Biochemist: The target is the RuvA C-terminal domain protein from Leptospira interrogans: MSGSSKESSVILTSLLQSPEEMAFSKKRETVILGLVQLGFEEKTASKEVDKVLKIFSSNDPGEIIREILKSL

The starting binder is a nanobody, numbered sequentially along its chain: QVQLQESGGGLVQAGGSLRLSCAASGQSFSSYSMGWFRQAPGKEREFVALIESGDGITYYADSVQGRFTISRDNAETTVYLQMNSLKPEDTAVYYCAAILWSYVLGIPGKSYWGQGTQVTVSS

Co-folded model of the target and the binder:
Amino acid sequence: MSGSSKESSVILTSLLQSPEEMAFSKKRETVILGLVQLGFEEKTASKEVDKVLKIFSSNDPGEIIREILKSL
Amino acid sequence: QVQLQESGGGLVQAGGSLRLSCAASGQSFSSYSMGWFRQAPGKEREFVALIESGDGITYYADSVQGRFTISRDNAETTVYLQMNSLKPEDTAVYYCAAILWSYVLGIPGKSYWGQGTQVTVSS
């Protein structure tokens, strides 16, 4: 019996990712969490993070959050 | 742990001004970044303004930039939102938030929220 096909698919995708792709995914998730904790709805937080990461790069999640706040 | 109470909302004509206050009780007010969010009926809560702890750097949503000013008074443990040139689209419940940044993670950690104050801008 397979588990949830959605959950299984996510797990398989994660196992195939390079170290660089895993680090990017973790950074993205950390910044989204920070925006949600700041008070944003999760859907809005995801949208804003994806937008800013197209044009801004930092190893500091807090710097990314502050960059987002400058451009809302 | 901090408790927040907003005040100063009301009915105002377009072009008018209001000043919102958010009185904080509890410990360590000066360590919190303070912010305002708003929510109109049927819409998602949206960011309005933030003032950081420490150096007091401020951030504003584009829709309020130049019209609203956030400030804080650590001695009175109060944060303010001065709202000028009000428009009907500013109509919403305004919420005060107190946010601690996690030193370990470098992101916002725990936030505390007031009950909200209604601002209504008539045309």

Structural biologist: Every structure and outcome here is a computed prediction, with no laboratory measurement behind it.

Biochemist: Is a binder variant with tryptophan 101 to asparagine, glycine 109 to glutamate and serine 111 to aspartate predicted to bind worse?

Structural biologist: Yes, far worse. In the parent sequence's CDR3 loop, Trp101 lies against target Ile65 and Arg66, Gly109 grazes target Gln37, and Ser111 hydrogen-bonds to that glutamine's backbone. The variant has no reliable placement. Losing the broad aromatic surface may matter, but so may the added charges.

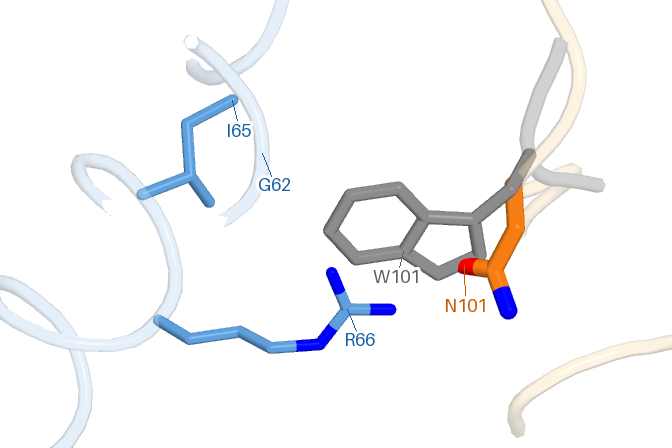
Tryptophan 101 to asparagine, overlaid on the parent pose near target Gly62, Ile65 and Arg66, with the old side chain gray, the new orange and the target blue. Here and below, any dashes link polar atoms that lie close in one sampled model; the text counts only contacts that most of the models share.

Biochemist: Would the predictions prefer isoleucine 107 to glutamine, proline 108 to valine and serine 111 to histidine over the parent sequence?

Structural biologist: No, the parent is strongly preferred. Binder Ile107 nestles among the target's helical Thr30, Leu33, Gly34, Pro61 and Ile65, while Pro108 covers target Gly34, Gln37, Leu38 and Ile65. No dependable complex emerges. A polar amide probably suits this largely nonpolar patch poorly, and valine lacks proline's backbone constraint.

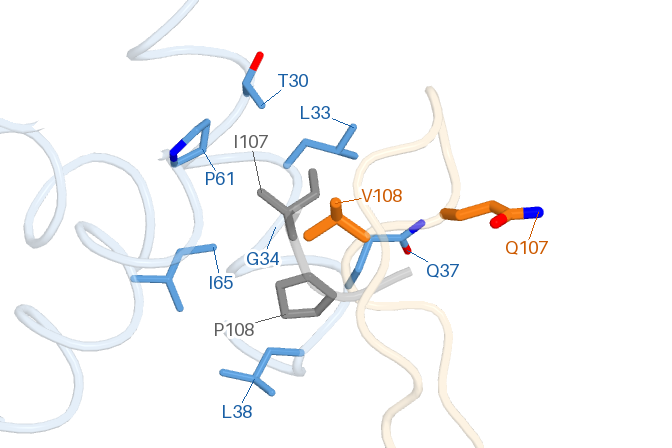
Isoleucine 107 to glutamine and proline 108 to valine, overlaid on the parent pose near target Leu33, Leu38 and Ile65.

Biochemist: True or false: tyrosine 59 to phenylalanine, glycine 106 to arginine and proline 108 to isoleucine should together outperform the parent.

Structural biologist: False, predicted binding is much weaker. Binder Tyr59, in CDR2, normally rests along target Arg66, Leu69 and Lys70, and Gly106 makes a backbone hydrogen bond with target Gly62. The variant's position is uncertain. Phenylalanine keeps the ring, so I suspect the altered glycine and proline, which can shape a loop.

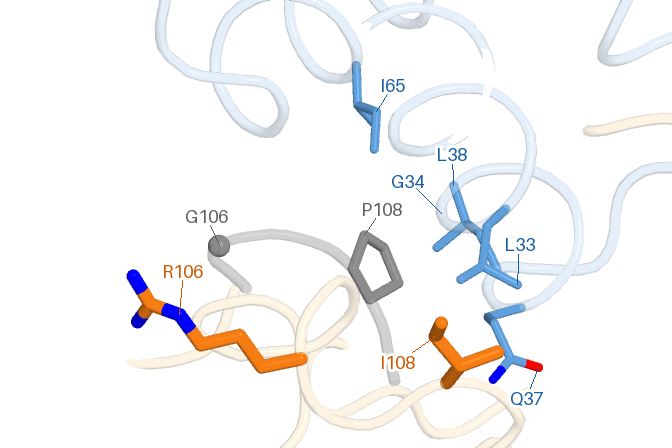
Glycine 106 to arginine and proline 108 to isoleucine, overlaid on the parent pose near target Leu33, Gln37 and Leu38.

Biochemist: After isoleucine 57 to threonine and glycine 109 to serine, is modelled binding tighter or looser?

Structural biologist: Tighter, and this becomes the parent sequence. Neither residue at CDR2 position 57 consistently reaches the target, Ser109 only brushes target Gln37 as glycine does, and binder Pro108 loses touch with target Ile65. The contacts do not explain the gain.

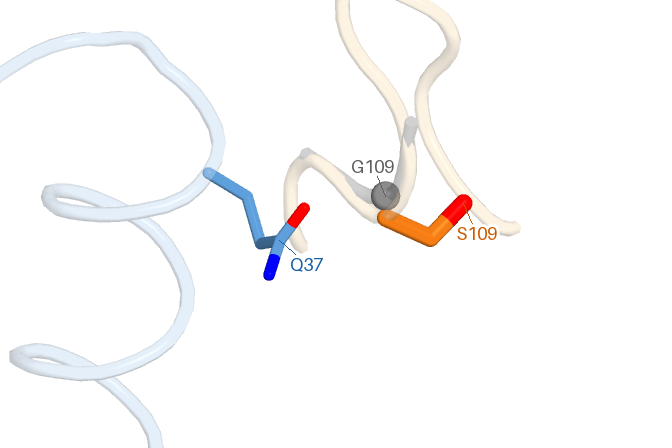
Glycine 109 to serine beside target Gln37.

Biochemist: How would you classify the predicted effect on affinity of leucine 105 to glycine, isoleucine 107 to valine and serine 109 to alanine?

Structural biologist: Strongly reducing. The binder's position 105 loses a faint contact with target Pro61, while Ala109 still skims target Gln37. Val107 gives up isoleucine's whole patch and merely grazes that glutamine. Valine may be too short, or the new glycine may loosen the loop.

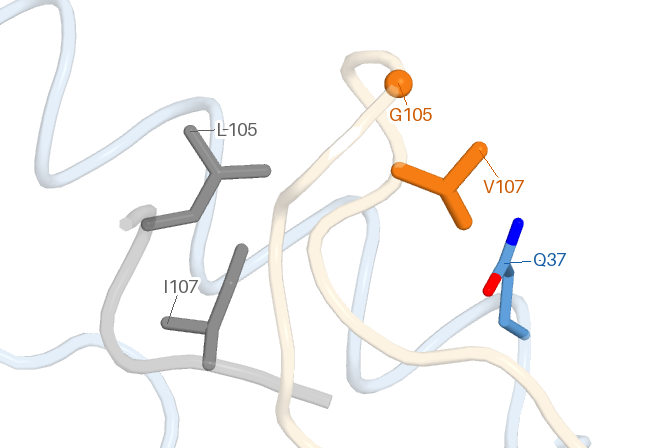
Isoleucine 107 to valine and leucine 105 to glycine near target Gln37, with the parent overlaid on the new pose.

Biochemist: True or false: combining isoleucine 99 to valine, isoleucine 107 to phenylalanine and serine 111 to arginine strengthens predicted binding.

Structural biologist: False, it weakens greatly. Binder Val99 keeps isoleucine's contact with target Leu38, and Arg111 hydrogen-bonds to the backbone of target Val36 and Gln37. But Phe107 retains only target Thr30 and Gly34, losing Leu33, Pro61 and Ile65. The flat ring seems a poor fit, and contacts gained elsewhere do not compensate.

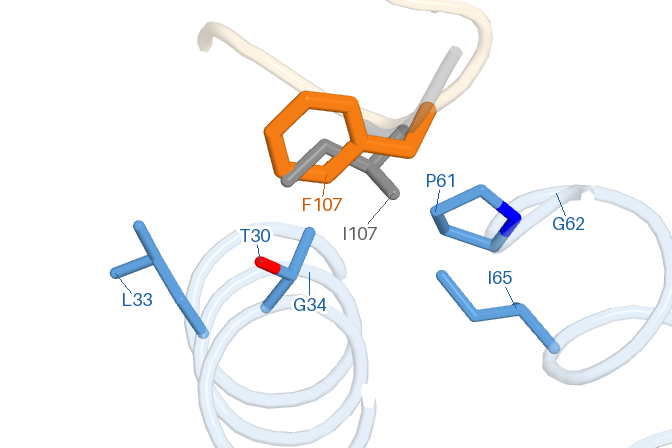
Isoleucine 107 to phenylalanine among target Thr30, Leu33, Gly34, Pro61 and Ile65.

Biochemist: Is the variant with threonine 57 to isoleucine, glycine 106 to arginine and serine 109 to glycine expected to bind worse?

Structural biologist: Yes, much worse. Binder Arg106 keeps the backbone bond to target Gly62, adding a salt bridge to target Asp60 and a hydrogen bond to target Asn59's backbone. Those attractive contacts do not explain the drop. The other replacements undo the earlier gain, so arginine cannot take all the blame.

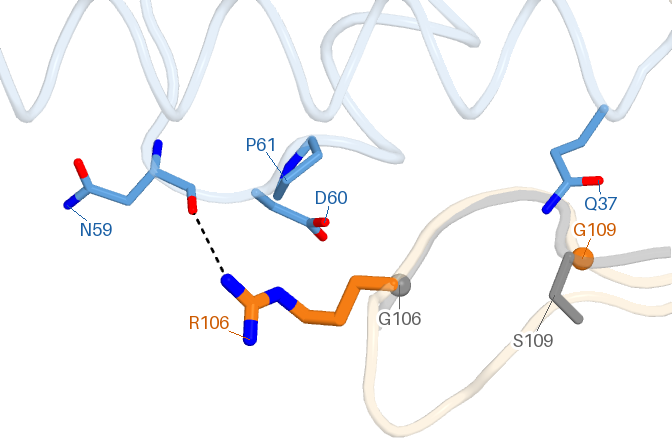
Glycine 106 to arginine and serine 109 to glycine, with target Gln37, Asn59 and Asp60.

Biochemist: Would proline 108 to tryptophan with serine 109 to leucine be preferred for engaging the target?

Structural biologist: No, the parent is predicted to bind far better, and the variant finds no convincing orientation. Binder Pro108 sits close against target Gly34, Gln37 and Leu38. Glycine lets a compact ring approach the helix closely, and tryptophan probably needs too much room.

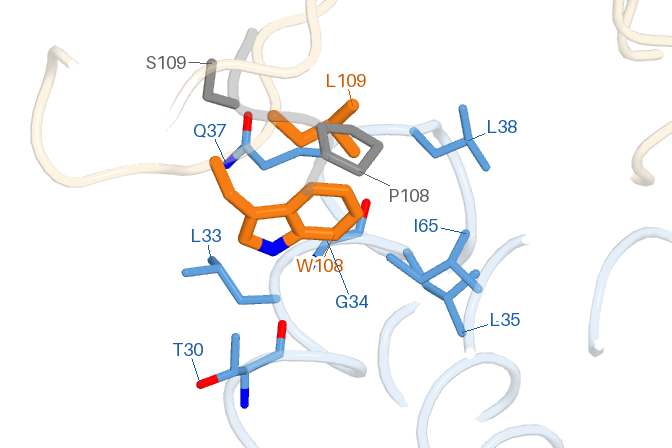
Proline 108 to tryptophan and serine 109 to leucine, overlaid on the parent pose near target Gly34, Gln37 and Leu38.

Biochemist: True or false: leucine 50 to phenylalanine, tyrosine 59 to glutamine and serine 109 to glutamine would beat the parent.

Structural biologist: False, the variant is predicted to fall far short. In the binder's CDR2, Phe50 loses leucine's light contacts with target Leu38 and Leu69, and Gln59 keeps only target Arg66. Gln109 still grazes target Gln37. The binder's framework Phe37 and Phe47 also lose contacts around target Leu38 to Phe40, suggesting that this whole face sits less snugly.

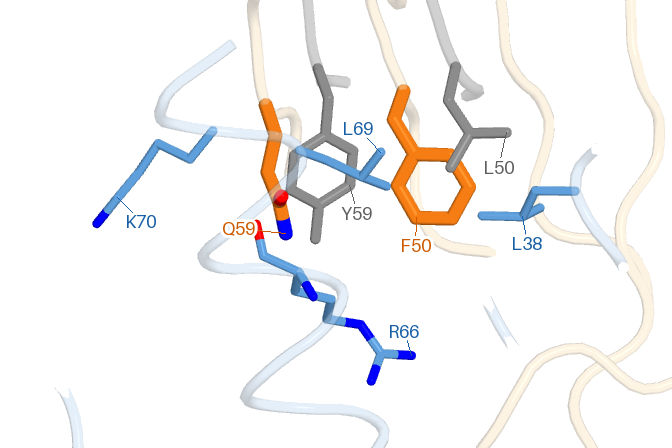
Tyrosine 59 to glutamine and leucine 50 to phenylalanine near target Leu38, Arg66, Leu69 and Lys70.

Biochemist: With tyrosine 103 to aspartate and serine 109 to alanine, is binding more or less avid?

Structural biologist: Apparently neither; predicted binding is about the same, so the parent stays. The binder's position 103 makes no lasting contact either way, and Ala109 brushes target Gln37 just as serine does. Both changes seem tolerable at the interface's margin.

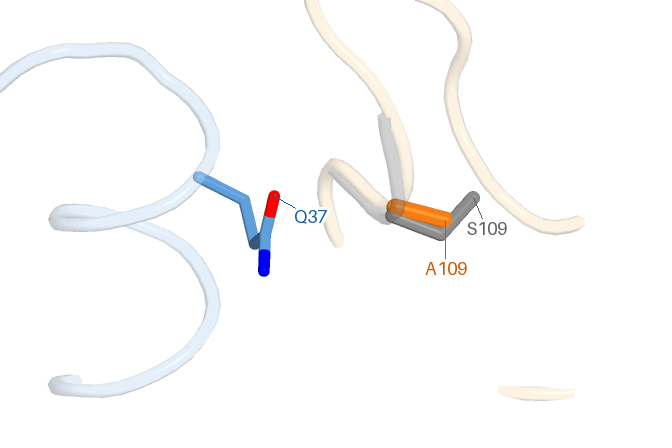
Serine 109 to alanine beside target Gln37.

Biochemist: Is leucine 50 to isoleucine with tyrosine 59 to arginine enhancing, reducing or neutral?

Structural biologist: Reducing, for predicted affinity. Binder Ile50 no longer reaches the target. Arg59 loses target Leu69 and Lys70 and brings its positive charge close to target Arg66, which is probably unfavorable. Binder Phe37 and Phe47 lose the same contacts as with Phe50 and Gln59.

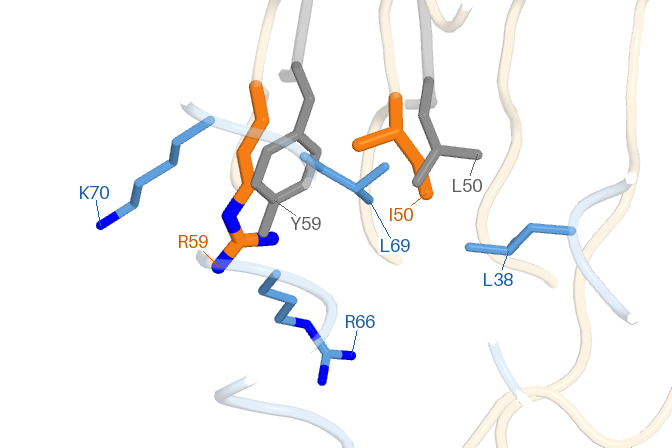
Tyrosine 59 to arginine and leucine 50 to isoleucine near target Leu38, Arg66, Leu69 and Lys70.

Biochemist: True or false: isoleucine 107 to leucine with serine 109 to leucine strengthens binding.

Structural biologist: False, computed binding is far weaker. Binder Leu107 keeps target Thr30 and Pro61 but loses Leu33, Gly34 and Ile65, although Leu109 gains a hydrogen bond from its backbone to target Gln37. Leucine matches isoleucine in size but branches farther out, so shape appears to matter beyond hydrophobicity.

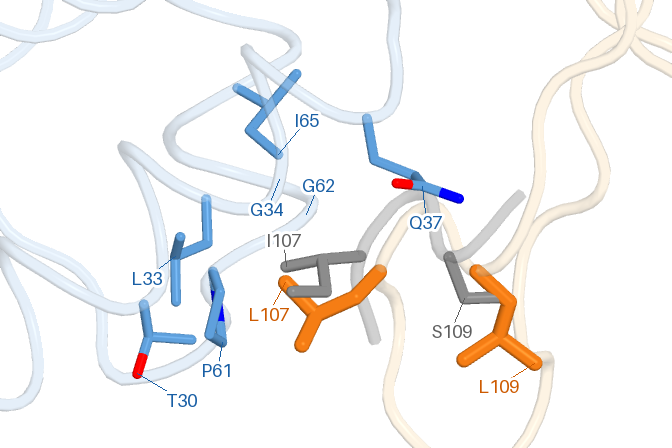
Isoleucine 107 to leucine and serine 109 to leucine near target Thr30, Gln37, Pro61 and Ile65.

Biochemist: Will the variant with leucine 50 to valine and glycine 106 to alanine bind worse?

Structural biologist: Yes, far worse in the prediction, with no trustworthy binding geometry. Valine shortens a binder side chain that only just reaches target Leu38 and Leu69. Alanine restricts the backbone where the binder meets target Gly62, though arginine can keep that bond, so the cause is unclear.

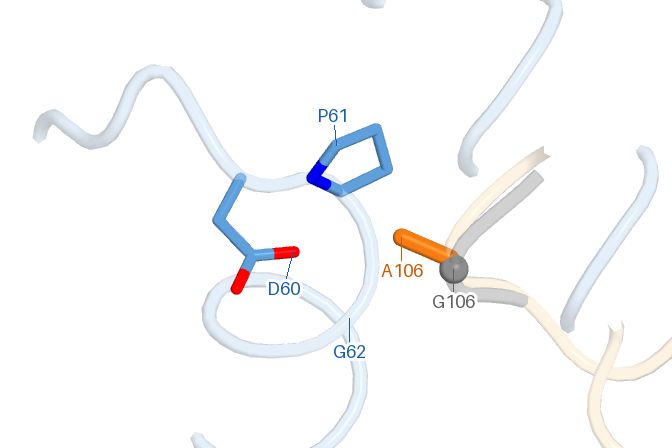
Glycine 106 to alanine near target Asp60, Pro61 and Gly62.

Biochemist: Would isoleucine 99 to arginine with isoleucine 107 to phenylalanine be favored over the parent?

Structural biologist: No, the parent's predicted binding is much better, and this variant cannot be placed with confidence. Arginine puts a long, charged side chain where binder Ile99 meets nonpolar target Leu38. That may compound the poor fit already suspected for Phe107.

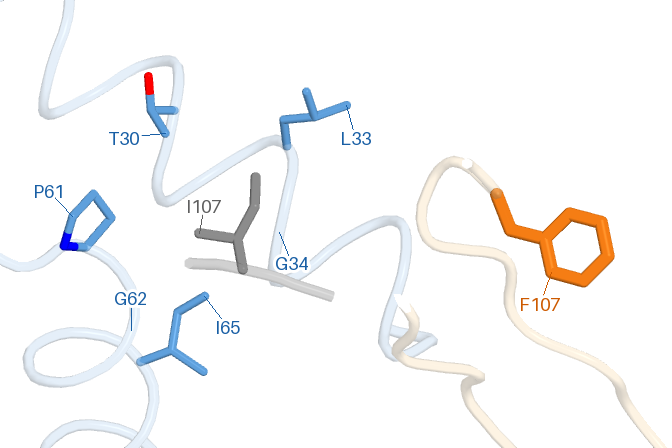
Isoleucine 107 to phenylalanine, overlaid on the parent pose among target Thr30, Leu33, Pro61 and Ile65.

Biochemist: True or false: proline 108 to phenylalanine with serine 109 to glutamate would outperform the parent.

Structural biologist: False, it is predicted to underperform badly, without a well-defined complex. As with tryptophan, a bulky ring probably cannot take proline's place against target Gly34 and Leu38. The new charge beside target Gln37 may also contribute.

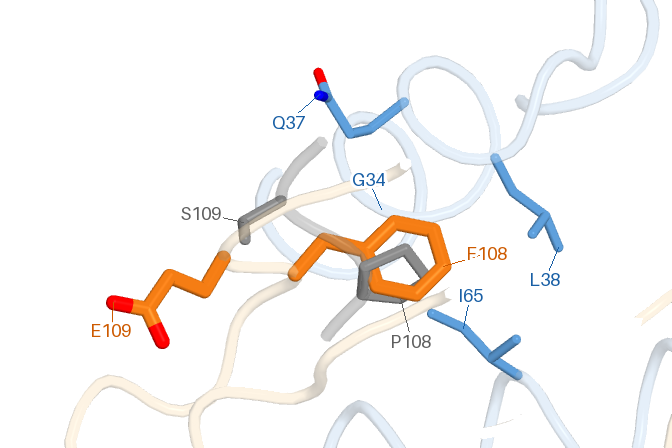
Proline 108 to phenylalanine and serine 109 to glutamate near target Gly34, Gln37 and Leu38.

Biochemist: After leucine 50 to phenylalanine, tyrosine 59 to tryptophan and isoleucine 107 to arginine, does the binder hold more or less tightly?

Structural biologist: Much less tightly, by prediction, and its placement is unresolved. Larger rings may crowd target Leu69, while arginine brings charge to the nonpolar patch around target Leu33 and Ile65. Their effects cannot be separated.

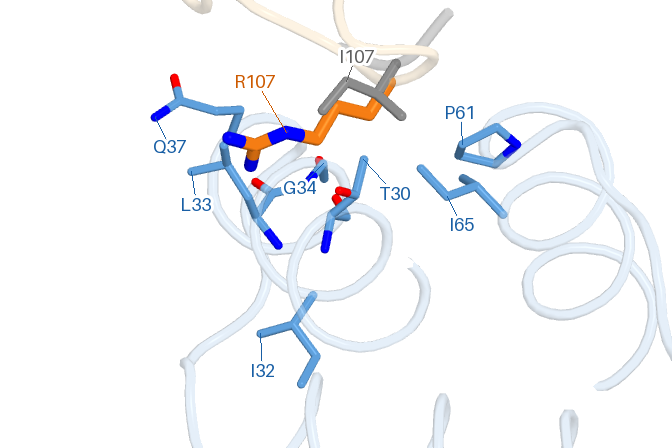
Isoleucine 107 to arginine, overlaid on the parent pose near target Thr30, Leu33, Pro61 and Ile65.

Biochemist: How would you classify serine 33 to alanine, isoleucine 99 to threonine and tyrosine 103 to aspartate together?

Structural biologist: Predicted to enhance affinity, making this the parent sequence. Binder Ala33, in CDR1, and Asp103 stay clear of the target, like their predecessors, while Thr99 still meets target Leu38. Binder Trp101 now also reaches target Gly62 and Leu69, and Pro108 trades packing against target Gln37 for a hydrogen bond from its backbone. Binder Glu52 loses packing against target Arg66 but keeps their salt bridge. CDR3 may settle better, though no single replacement earns the credit.

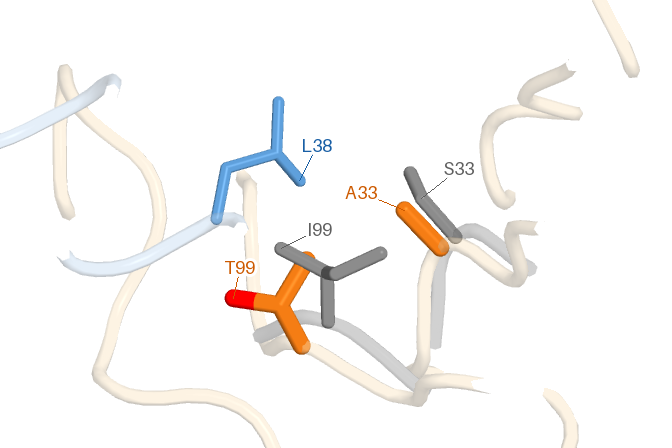
Isoleucine 99 to threonine and serine 33 to alanine, with target Leu38.

Biochemist: True or false: tyrosine 59 to proline, threonine 99 to valine and lysine 110 to histidine together strengthen binding.

Structural biologist: False, predicted binding drops sharply. Binder Val99 keeps target Leu38, but His110 loses lysine's faint contact with target Gln37, and Pro59 retains only target Lys70. Several framework contacts around target Gly39 to Glu41 also disappear. Proline probably both removes a useful aromatic surface and distorts the strand.

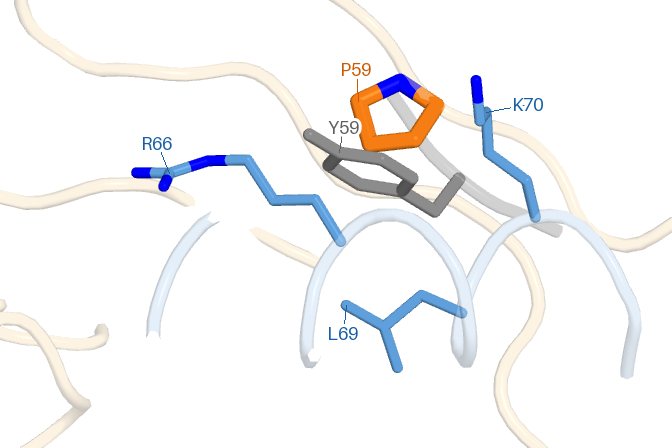
Tyrosine 59 to proline near target Arg66, Leu69 and Lys70.

Biochemist: Which design comes out best overall?

Structural biologist: The one carrying Ala33, Thr57, Thr99, Asp103 and Ser109. It has a confidently modelled interface and is predicted to bind far better than the start: QVQLQESGGGLVQAGGSLRLSCAASGQSFSSYAMGWFRQAPGKEREFVALIESGDGTTYYADSVQGRFTISRDNAETTVYLQMNSLKPEDTAVYYCAATLWSDVLGIPSKSYWGQGTQVTVSS

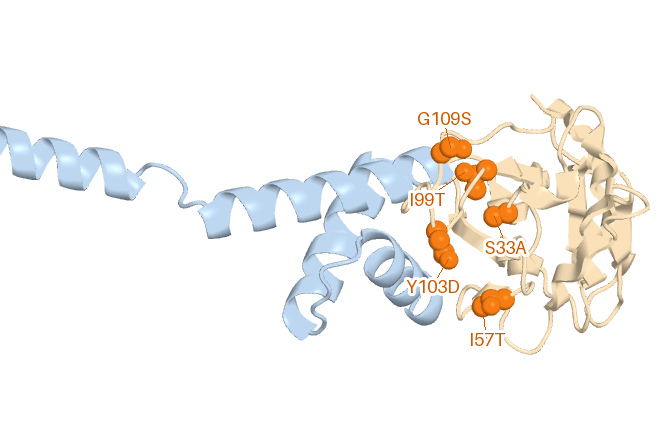
The final complex, with the target pale blue, the binder pale orange and the changed side chains as orange spheres.

Biochemist: What does this target want from a binder?

Structural biologist: The predictions favor a closely fitted, largely nonpolar CDR3: isoleucine at 107 between target Leu33, Pro61 and Ile65, compact proline at 108 over target Gly34 and Leu38, and tryptophan at 101 across target Ile65 and Leu69. Binder Ser111 adds hydrogen bonds to the target backbone at Gln37 and Leu38.

In CDR2, they favor tyrosine at 59 along target Arg66, Leu69 and Lys70, with leucine kept at 50. The binder's Glu52 salt bridge and framework contacts, never varied directly, complete the interface: Phe37, Phe47 and Trp113 cover the target around Gly39 and Phe40, while Glu44, Arg45 and Asp62 supply hydrogen bonds.

The predictions disfavor replacing binder Ile107, Pro108 or Gly106, even conservatively, and putting positive charge at 59 beside target Arg66, although all these changes come in combinations. The predicted gains come with the main anchors intact and smaller or more polar residues around them.